The target was a NACHT-NTPase and P-loop NTPases N-terminal domain-containing protein from Sordariomycetes.

Target sequence: MAVDIEELIILPFREVVERGKEATTNAEEAQNEDPEQAKQMMKFATMITKEGERALKRLQPLWDNQVEKHGDMFKEIIADNDEIAEKRRVLEELLYDFEDFIELGTFDSSKFAEVQAATRSFALDVLDSIKRMKIETKTPTTPLPARTGTAVAEW

Starting nanobody, numbered sequentially like the target: QVQLQESGGGLVQAGGSLRLSCAASGRTRSIREIGWFRQAPGKEREFVTAIREFGSDINYADSVKGRFTISRDNAKNTAYLQMNSLKPEDTAVYYCAGTKSPDGLSAENADYWGQGTQVTVSS

Predicted complex (target, then binder):
């Protein structure tokens, strides 16, 4: 039995949210010792939490709709998409690195920014793939043009 | 500081099914892959299956492919091994293992081991 493809796509966003919540807790614990660092940690923790939550809110209904319409064919197309798989792997590695930074108790705002950017990039690619699939199933047409800038406008 | 604890082993007849559990505790988010090995009497420990923390990649040994399924419940920090169509040659002590290595789970790079649970498949 294969792994649940929905979990492959959705789970990294849930983990972004959980990492953001953990960082929020760490910031709250640090307030008495370094209030300015705690304030910055809270800002960046909120940023990645909201990024993950936005991704989940946007993707889950569209994902569910495609599964209803196309079943396993949709899941296989997404699973075989090399660009989505590459961005998923990048985000996953950043989340492992982020866990190491949290364990060390250090603060580095660039690590939060990397997670935010990878989360957004992955989410936009999945969104674009879902939207292109809808267009193609409505009419027999030529392939969609290269994806420069289009997904960014929706974010 | 991760602890792994297996459960669900036992005696089952050939053709039967059994579900093993591996409960993880401690700093579990540091585990990149979690999986199962088994060791029959007088044999070397062999890889059975592994799954990434995020569930993005699953690998099975050829001898169990199609019969065994690994899954996980992130809320419970637990991995499961569903074993179907069991054969007498599946008889072994089954060990849960986890690794922090980006190279994937192997006997050489496993960072954490459970104590093992006995599975016995009778004719």
């Amino acid at each position: 039995m294969a792994v649940d493809i929905e979990e492959l796509i959705i789970l990294p966003f849930r983990e972004v949210v959980e990492r953001g919540k953990e960082a929020t807790t760490n910031a709250e614990e640090a307030q008495n010792e370094d209030p300015e660092q705690a304030k910055q940690m809270m800002k960046f923790a909120t940023m990645i939490t909201k990024e993950g939550e936005r991704a989940l809110k946007r993707l889950q209904p569209l994902w569910d709709n495609q599964v209803e319409k196309h079943g396993d064919m949709f899941k296989e197309i997404i699973a075989d998409n090399d660009e989505i798989a590459e961005k998923r792997r990048v985000l996953e590695e950043l989340l492992y690195d982020f866990e190491d930074f949290i364990e060390l108790g250090t603060f580095d705002s660039s690590k939060f920014a990397e997670v935010q950017a990878a989360t957004r990039s992955f989410a936009l690619d999945v969104l674009d793939s879902i939207k292109r699939m809808k267009i193609e199933t409505k009419t027999p047409t030529t392939p969609l043009p290269a994806r420069t800038g289009t997904a960014v406008a929706e974010w | 500081q991760v602890q792994l604890q297996e459960s669900g082993g036992g005696l089952v007849q050939a053709g039967g099914s059994l579900r093993l559990s591996c409960a993880a505790s401690g700093r579990t988010r540091s585990i990149r892959e979690i999986g199962w090995f088994r060791q029959a009497p007088g044999k070397e420990r062999e890889f059975v299956t592994a799954i990434r923390e995020f569930g993005s990649d699953i690998n099975y040994a050829d001898s169990v492919k199609g019969r065994f399924t690994i899954s996980r419940d992130n809320a419970k920090n637990t991995a499961y091994l569903q074993m179907n169509s069991l054969k007498p040659e599946d008889t072994a002590v089954y060990y849960c293992a986890g690794t922090k290595s980006p190279d994937g789970l192997s006997a050489e790079n496993a960072d954490y081991w459970g104590q093992g649970t006995q599975v016995t498949v009778s004719s």

All structures and effects on binding described here came from a prediction model and are presumably reasonable guesses, but none was measured.

Round 1 tried F54->R + G55->A + S56->R in the nanobody's CDR2, and computed binding went down. The substitutions removed an aromatic ring, stiffened the loop and added positive charge. Neither this variant nor the starting design could be placed reliably on the target, so no contact explained the drop. The start remained the baseline, the best design so far.

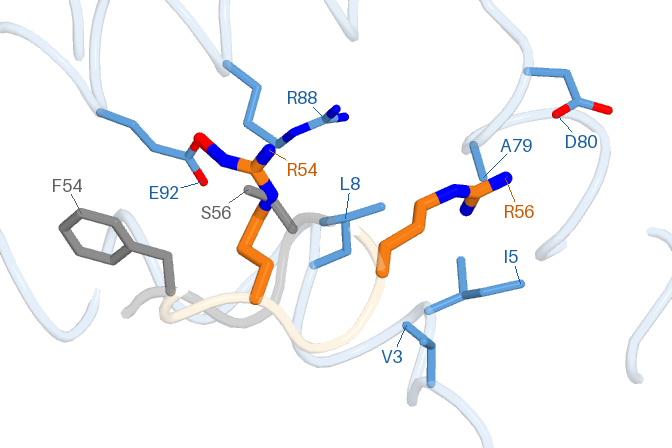
F54->R and S56->R with target residues including L8, R88 and E92; in the close-ups, old side chains are gray, new ones orange and target residues blue. The close-ups each come from a single predicted structure, whose polar contacts are dashed; the text counts only contacts that most of the models share.

In round 2, R29->K in CDR1 left computed binding about the same. The model did now settle on a placement, in which K29 formed a salt bridge with target E15 and lay against target E99 and R19. The like charge of R19 may have offset the attraction. The baseline did not change.

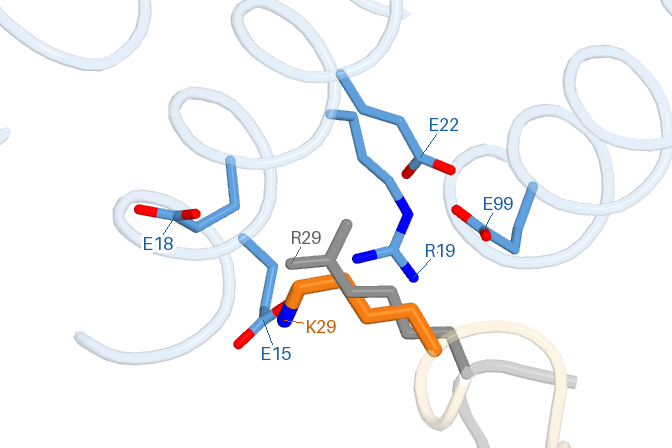
R29->K with target E15, E18, R19, E22 and E99.

Round 3 paired R27->N + D57->M and was expected to give a weaker binder. It removed a positive charge from CDR1 and a negative one from CDR2, but the binding mode stayed uncertain and offered no explanation.

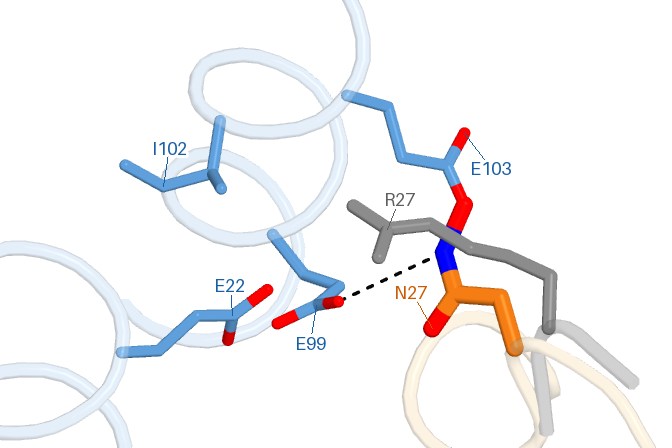
R27->N with target E22, E99, I102 and E103.

With R32->N + E53->N + F54->W in round 4, computed binding fell. Neutral amides replaced charged side chains in CDR1 and CDR2, and the ring at 54 grew larger. No dependable interface emerged from which to judge these changes.

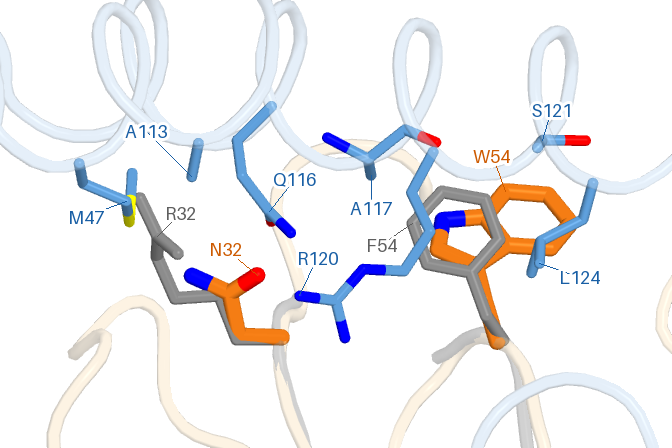
F54->W and R32->N, with the old binder overlaid on the new pose, near target M47, Q116, R120 and L124.

Round 5 made R32->Y + R52->D, which lowered computed binding. Losing these arginines and gaining an aspartate made the loops more negative, but without a trustworthy complex the loss could not be tied to any target residue.

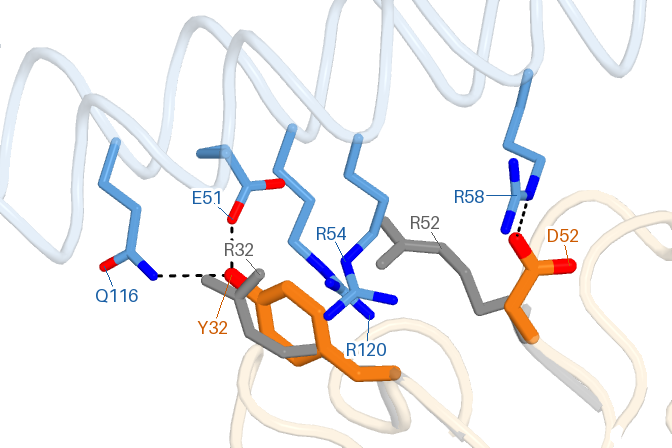
R32->Y and R52->D, with the old binder overlaid on the new pose, near target E51, R54, R58 and R120.

The round 6 variant, R27->K + R32->Y + I58->Y, was predicted to be a weaker binder. It kept the charge at 27 and added aromatic rings to CDR1 and CDR2. Its position on the target was unresolved, and the starting design stayed the baseline.

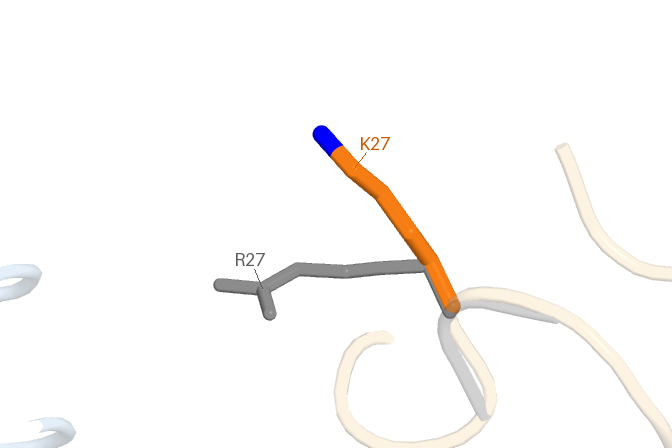
R27->K, with the old binder overlaid on the new pose and no target residue near enough to draw.

Round 7 introduced E53->Y in CDR2, and computed binding went up sharply. The nanobody now had a well-defined position against the target's helices, with Y53 hydrogen bonding to target E15 and packing against both E15 and Y96. The old glutamate would probably have been repelled by E15, whereas tyrosine offered a hydroxyl to the carboxylate and a broad ring to pack with. This variant became the baseline.

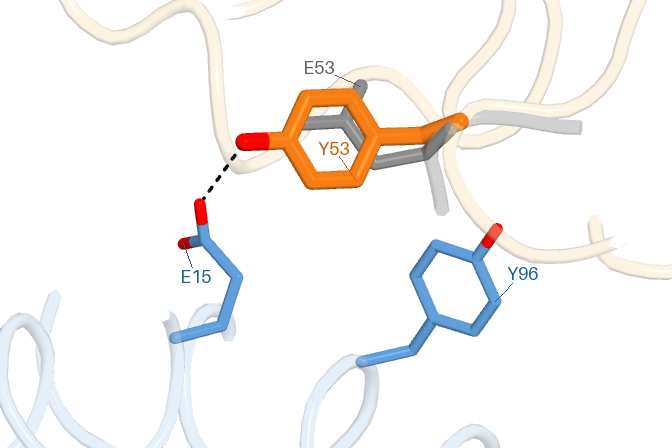
E53->Y with target E15 and Y96.

In round 8, R29->K + R52->N raised computed binding. In CDR1, K29 gave up the arginine's salt bridges to target E15 and E18, staying against E99 and near the positive R19. In CDR2, N52 lost the salt bridge to target E93 and only grazed E92 and Y96. Meanwhile, binder S56 gained a hydrogen bond to target E92, and a backbone hydrogen bond to target Y96 moved from binder F54 to Y53.

A better-seated CDR2 may have outweighed the lost salt bridges, though neither substitution was tested alone on this baseline. Both were carried forward.

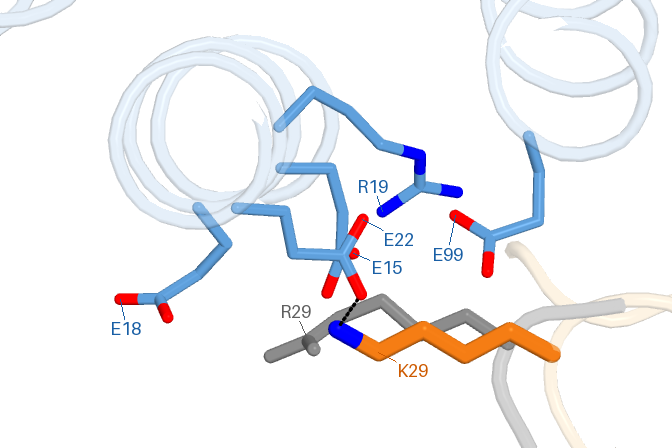
R29->K with target E15, E18, R19, E22 and E99.

Round 9 tested S30->I + N52->S, and computed binding was essentially unchanged. Like the serine before it, I30 only brushed target E99, now along with D100. S52 made no lasting contact, and binder Y53 lost its backbone hydrogen bond to target Y96. These contacts seemed to matter little here, and the baseline was retained.

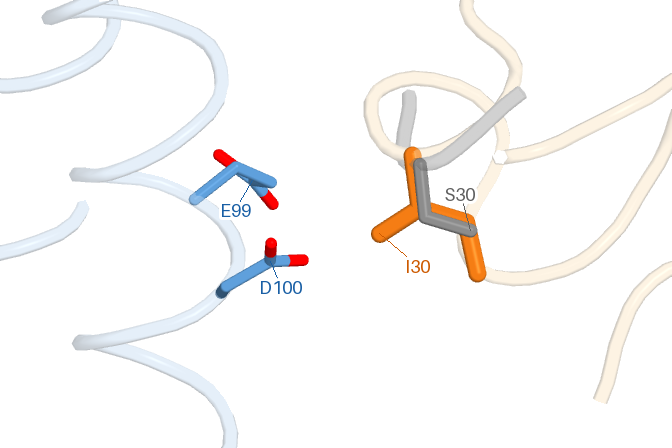
S30->I with target E99 and D100.

Round 10 changed CDR3 with P102->K + G104->T + D111->A, giving a design expected to be a stronger binder. None of the original residues had held a steady contact. K102 now formed a salt bridge with target D97, and neighboring binder S101 gained a hydrogen bond to target D100. Binder R32 lost its own bridge to D97, and Y53 its backbone bond to target Y96.

T104 and A111 stayed clear of the target, but could have helped by shaping the loop or reducing negative charge near an acidic surface. The credit could not be divided, and all three substitutions entered the baseline.

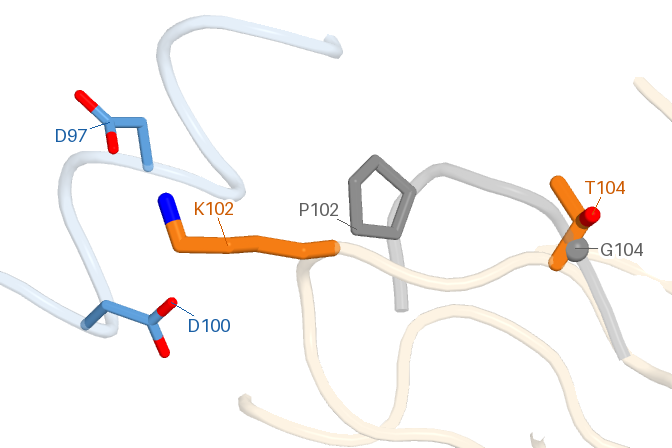
P102->K and G104->T, with the old binder overlaid on the new pose, near target D97 and D100.

In round 11, F54->R sent computed binding steeply down. The phenylalanine of CDR2 had nestled among target L11, P12, E15, E92, L95 and Y96, and with arginine the model could no longer place the nanobody reliably. Despite the glutamates, this patch apparently called for a nonpolar ring against its leucines, proline and tyrosine. The single substitution marked F54 as a likely anchor, and it stayed in the baseline.

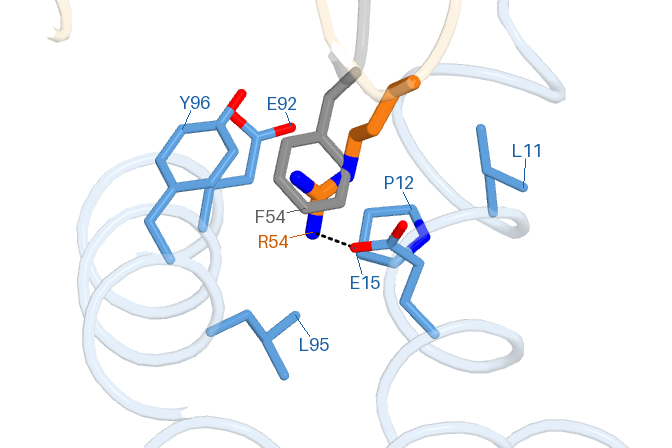
F54->R with target L11, P12, E15, E92, L95 and Y96.

Round 12 combined R32->Y + D103->E + A107->E and was expected to yield a much weaker binder. Y32 still packed against target Y96 and made a backbone hydrogen bond to it, but the arginine's salt bridge to target E93 was gone. The new CDR3 glutamates found no stable partner. The nanobody shifted, and its R27 lost contact with target E103. New packing by binder K102 on target E93 and Y96 did not compensate. A more negative binder plausibly suited this acidic face poorly.

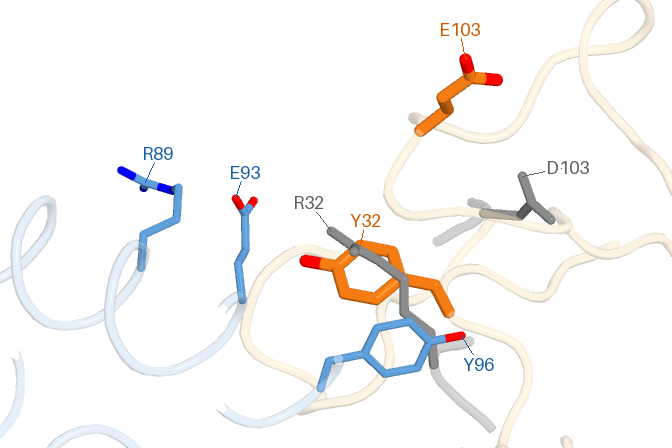
R32->Y and D103->E with target R89, E93 and Y96.

Computed binding dropped heavily with S30->G + N52->Y in round 13. In the current baseline, N52 hydrogen bonded to target Y96, while S30 just reached target E99. Neither replacement kept a contact. Binder K29 gained a salt bridge to target E15, but binder S56, S101 and K102 lost their links to target E92, D100 and D97, respectively. Since serine at 52 had been tolerated, the bulk of tyrosine or a floppier CDR1 seemed a likelier cause than the missing N52 bond alone.

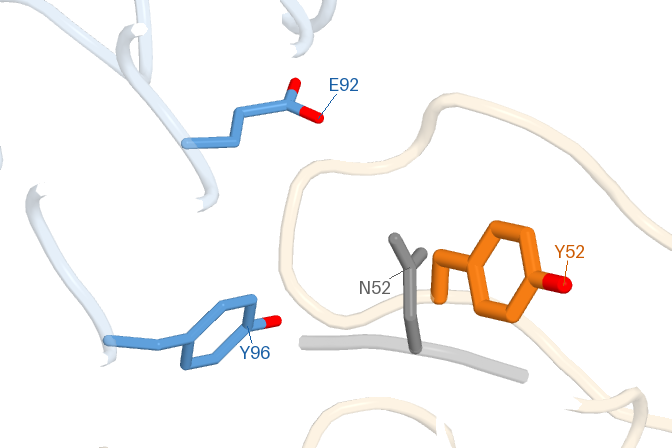
N52->Y with target E92 and Y96.

Round 14, K29->S + G55->L + K102->R, was predicted to produce a far weaker binder. Previously, binder K29 had rested on target E99, G55 had skimmed target V3 and L8, and K102 had paired with target D97. The variant had no credible placement. Leucine may have crowded the loop beside binder F54, but its effect could not be separated from the others.

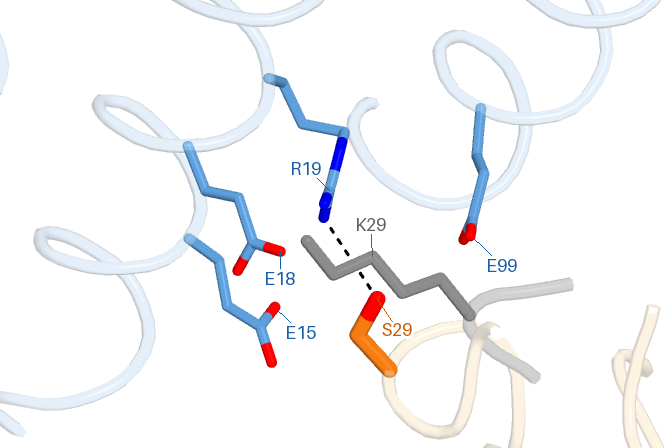
K29->S with target E15, E18, R19 and E99.

In round 15, R27->V + Y53->K + S101->E cut computed binding sharply. V27 lost the salt bridge and packing with target E103. Binder E101 lost the serine's hydrogen bond to target D100, which would tend to repel it. K53 still packed on target Y96 and formed salt bridges with E15 and E99, but sat near the positive R19. The nanobody shifted, with its R32 switching from target E93 to D100 and its K102 pairing with E93. These new charge pairs evidently did not replace the original fit.

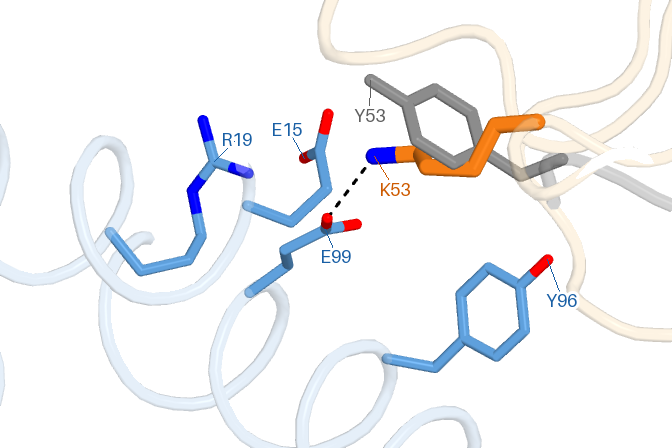
Y53->K with target E15, R19, Y96 and E99.

Round 16 made Y53->I alone, and computed binding went far down. Isoleucine kept the packing on target Y96 but lost both the hydrogen bond and the packing with target E15. Binder S101 also let go of target D100. A salt bridge from binder K29 to target E15 and a backbone hydrogen bond from binder R32 to target Y96 did not make up for this. Hydrophobicity alone thus seemed insufficient at 53, where tyrosine's ring and hydroxyl engaged E15 and Y96 together.

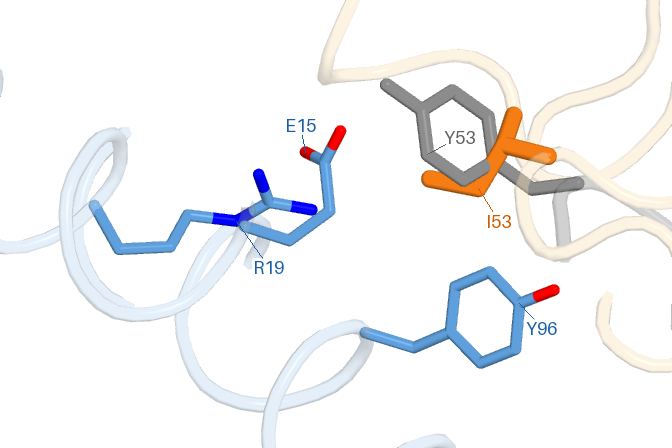
Y53->I with target E15, R19 and Y96.

The substitutions S30->G + F54->W + S56->N in round 17 were expected to make a much weaker binder. G30 stayed at the edge of target E99. W54 kept most of the phenylalanine's packing and added a hydrogen bond to target Y96, but no longer touched P12. N56 preserved the bond to target E92 and packed on L8.

Elsewhere, binder K100 gained salt bridges to target D100 and E103, while binder N52, S101 and K102 lost their bonds to target Y96, D100 and D97. The larger ring may have unsettled the loops, although S30->G, shared with round 13, was also a suspect.

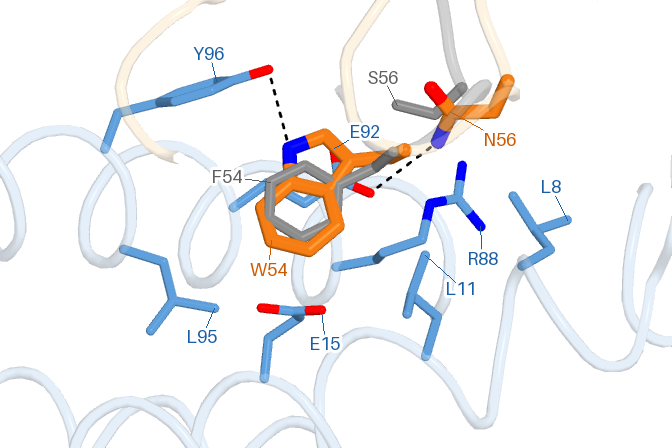
F54->W and S56->N with target L8, L11, E15, E92, L95 and Y96.

With S56->H + I58->F + S101->K in round 18, computed binding went down. H56 kept the hydrogen bond to target E92 and packed on L8 and E92, while F58 extended the isoleucine's contact with target M1 to V3. K101, however, lost the serine's bond to target D100 and found no replacement. Binder N52 released target Y96, and binder K102 released D97. New links from binder R32 to target Y96 and D97, and from binder K100 to target E103, apparently did not offset these losses.

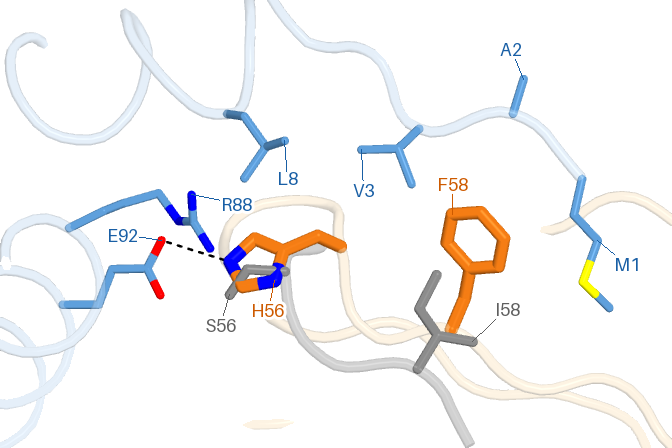
S56->H and I58->F with target M1, V3, L8 and E92.

The best design overall was the baseline set in round 10, carrying R29->K + R52->N + E53->Y + P102->K + G104->T + D111->A. It had a confidently modelled interface and was expected to be a far stronger binder than the start.

Final sequence: QVQLQESGGGLVQAGGSLRLSCAASGRTKSIREIGWFRQAPGKEREFVTAINYFGSDINYADSVKGRFTISRDNAKNTAYLQMNSLKPEDTAVYYCAGTKSKDTLSAENAAYWGQGTQVTVSS

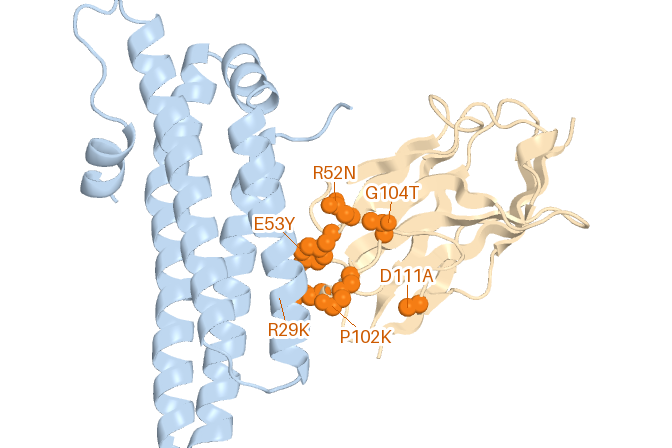
The final complex, with the target in pale blue, the binder in pale orange and side chains that differ from the start as orange spheres.

Against this target, the predictions favored an aromatic pair in CDR2, the feature best supported by single substitutions. Binder position 53 preferred tyrosine, bonding to target E15 and packing on Y96. Position 54 preferred phenylalanine, seated against target L11, P12, L95 and Y96. Small polar residues suited the flanks, with binder N52 bonding to target Y96 and S56 to E92, while binder I58 rested on target M1.

Around this core, the predictions favored positive or hydrogen-bonding side chains placed to meet the target's acids: binder R27 with target E103, R32 with E93, S101 with D100 and K102 with D97. Binder K29 lay against target E99, despite the like charge of target R19. Support for these positions was less direct, coming mostly from combined substitutions.

The predictions argued against replacing either aromatic residue and, more tentatively, against bulk at 52 or 55, glycine at 30, a charge at 101 and extra acidic residues in CDR3. New salt bridges often appeared in designs with lower computed binding, so they were best judged by whether the aromatic core and its surrounding contacts survived.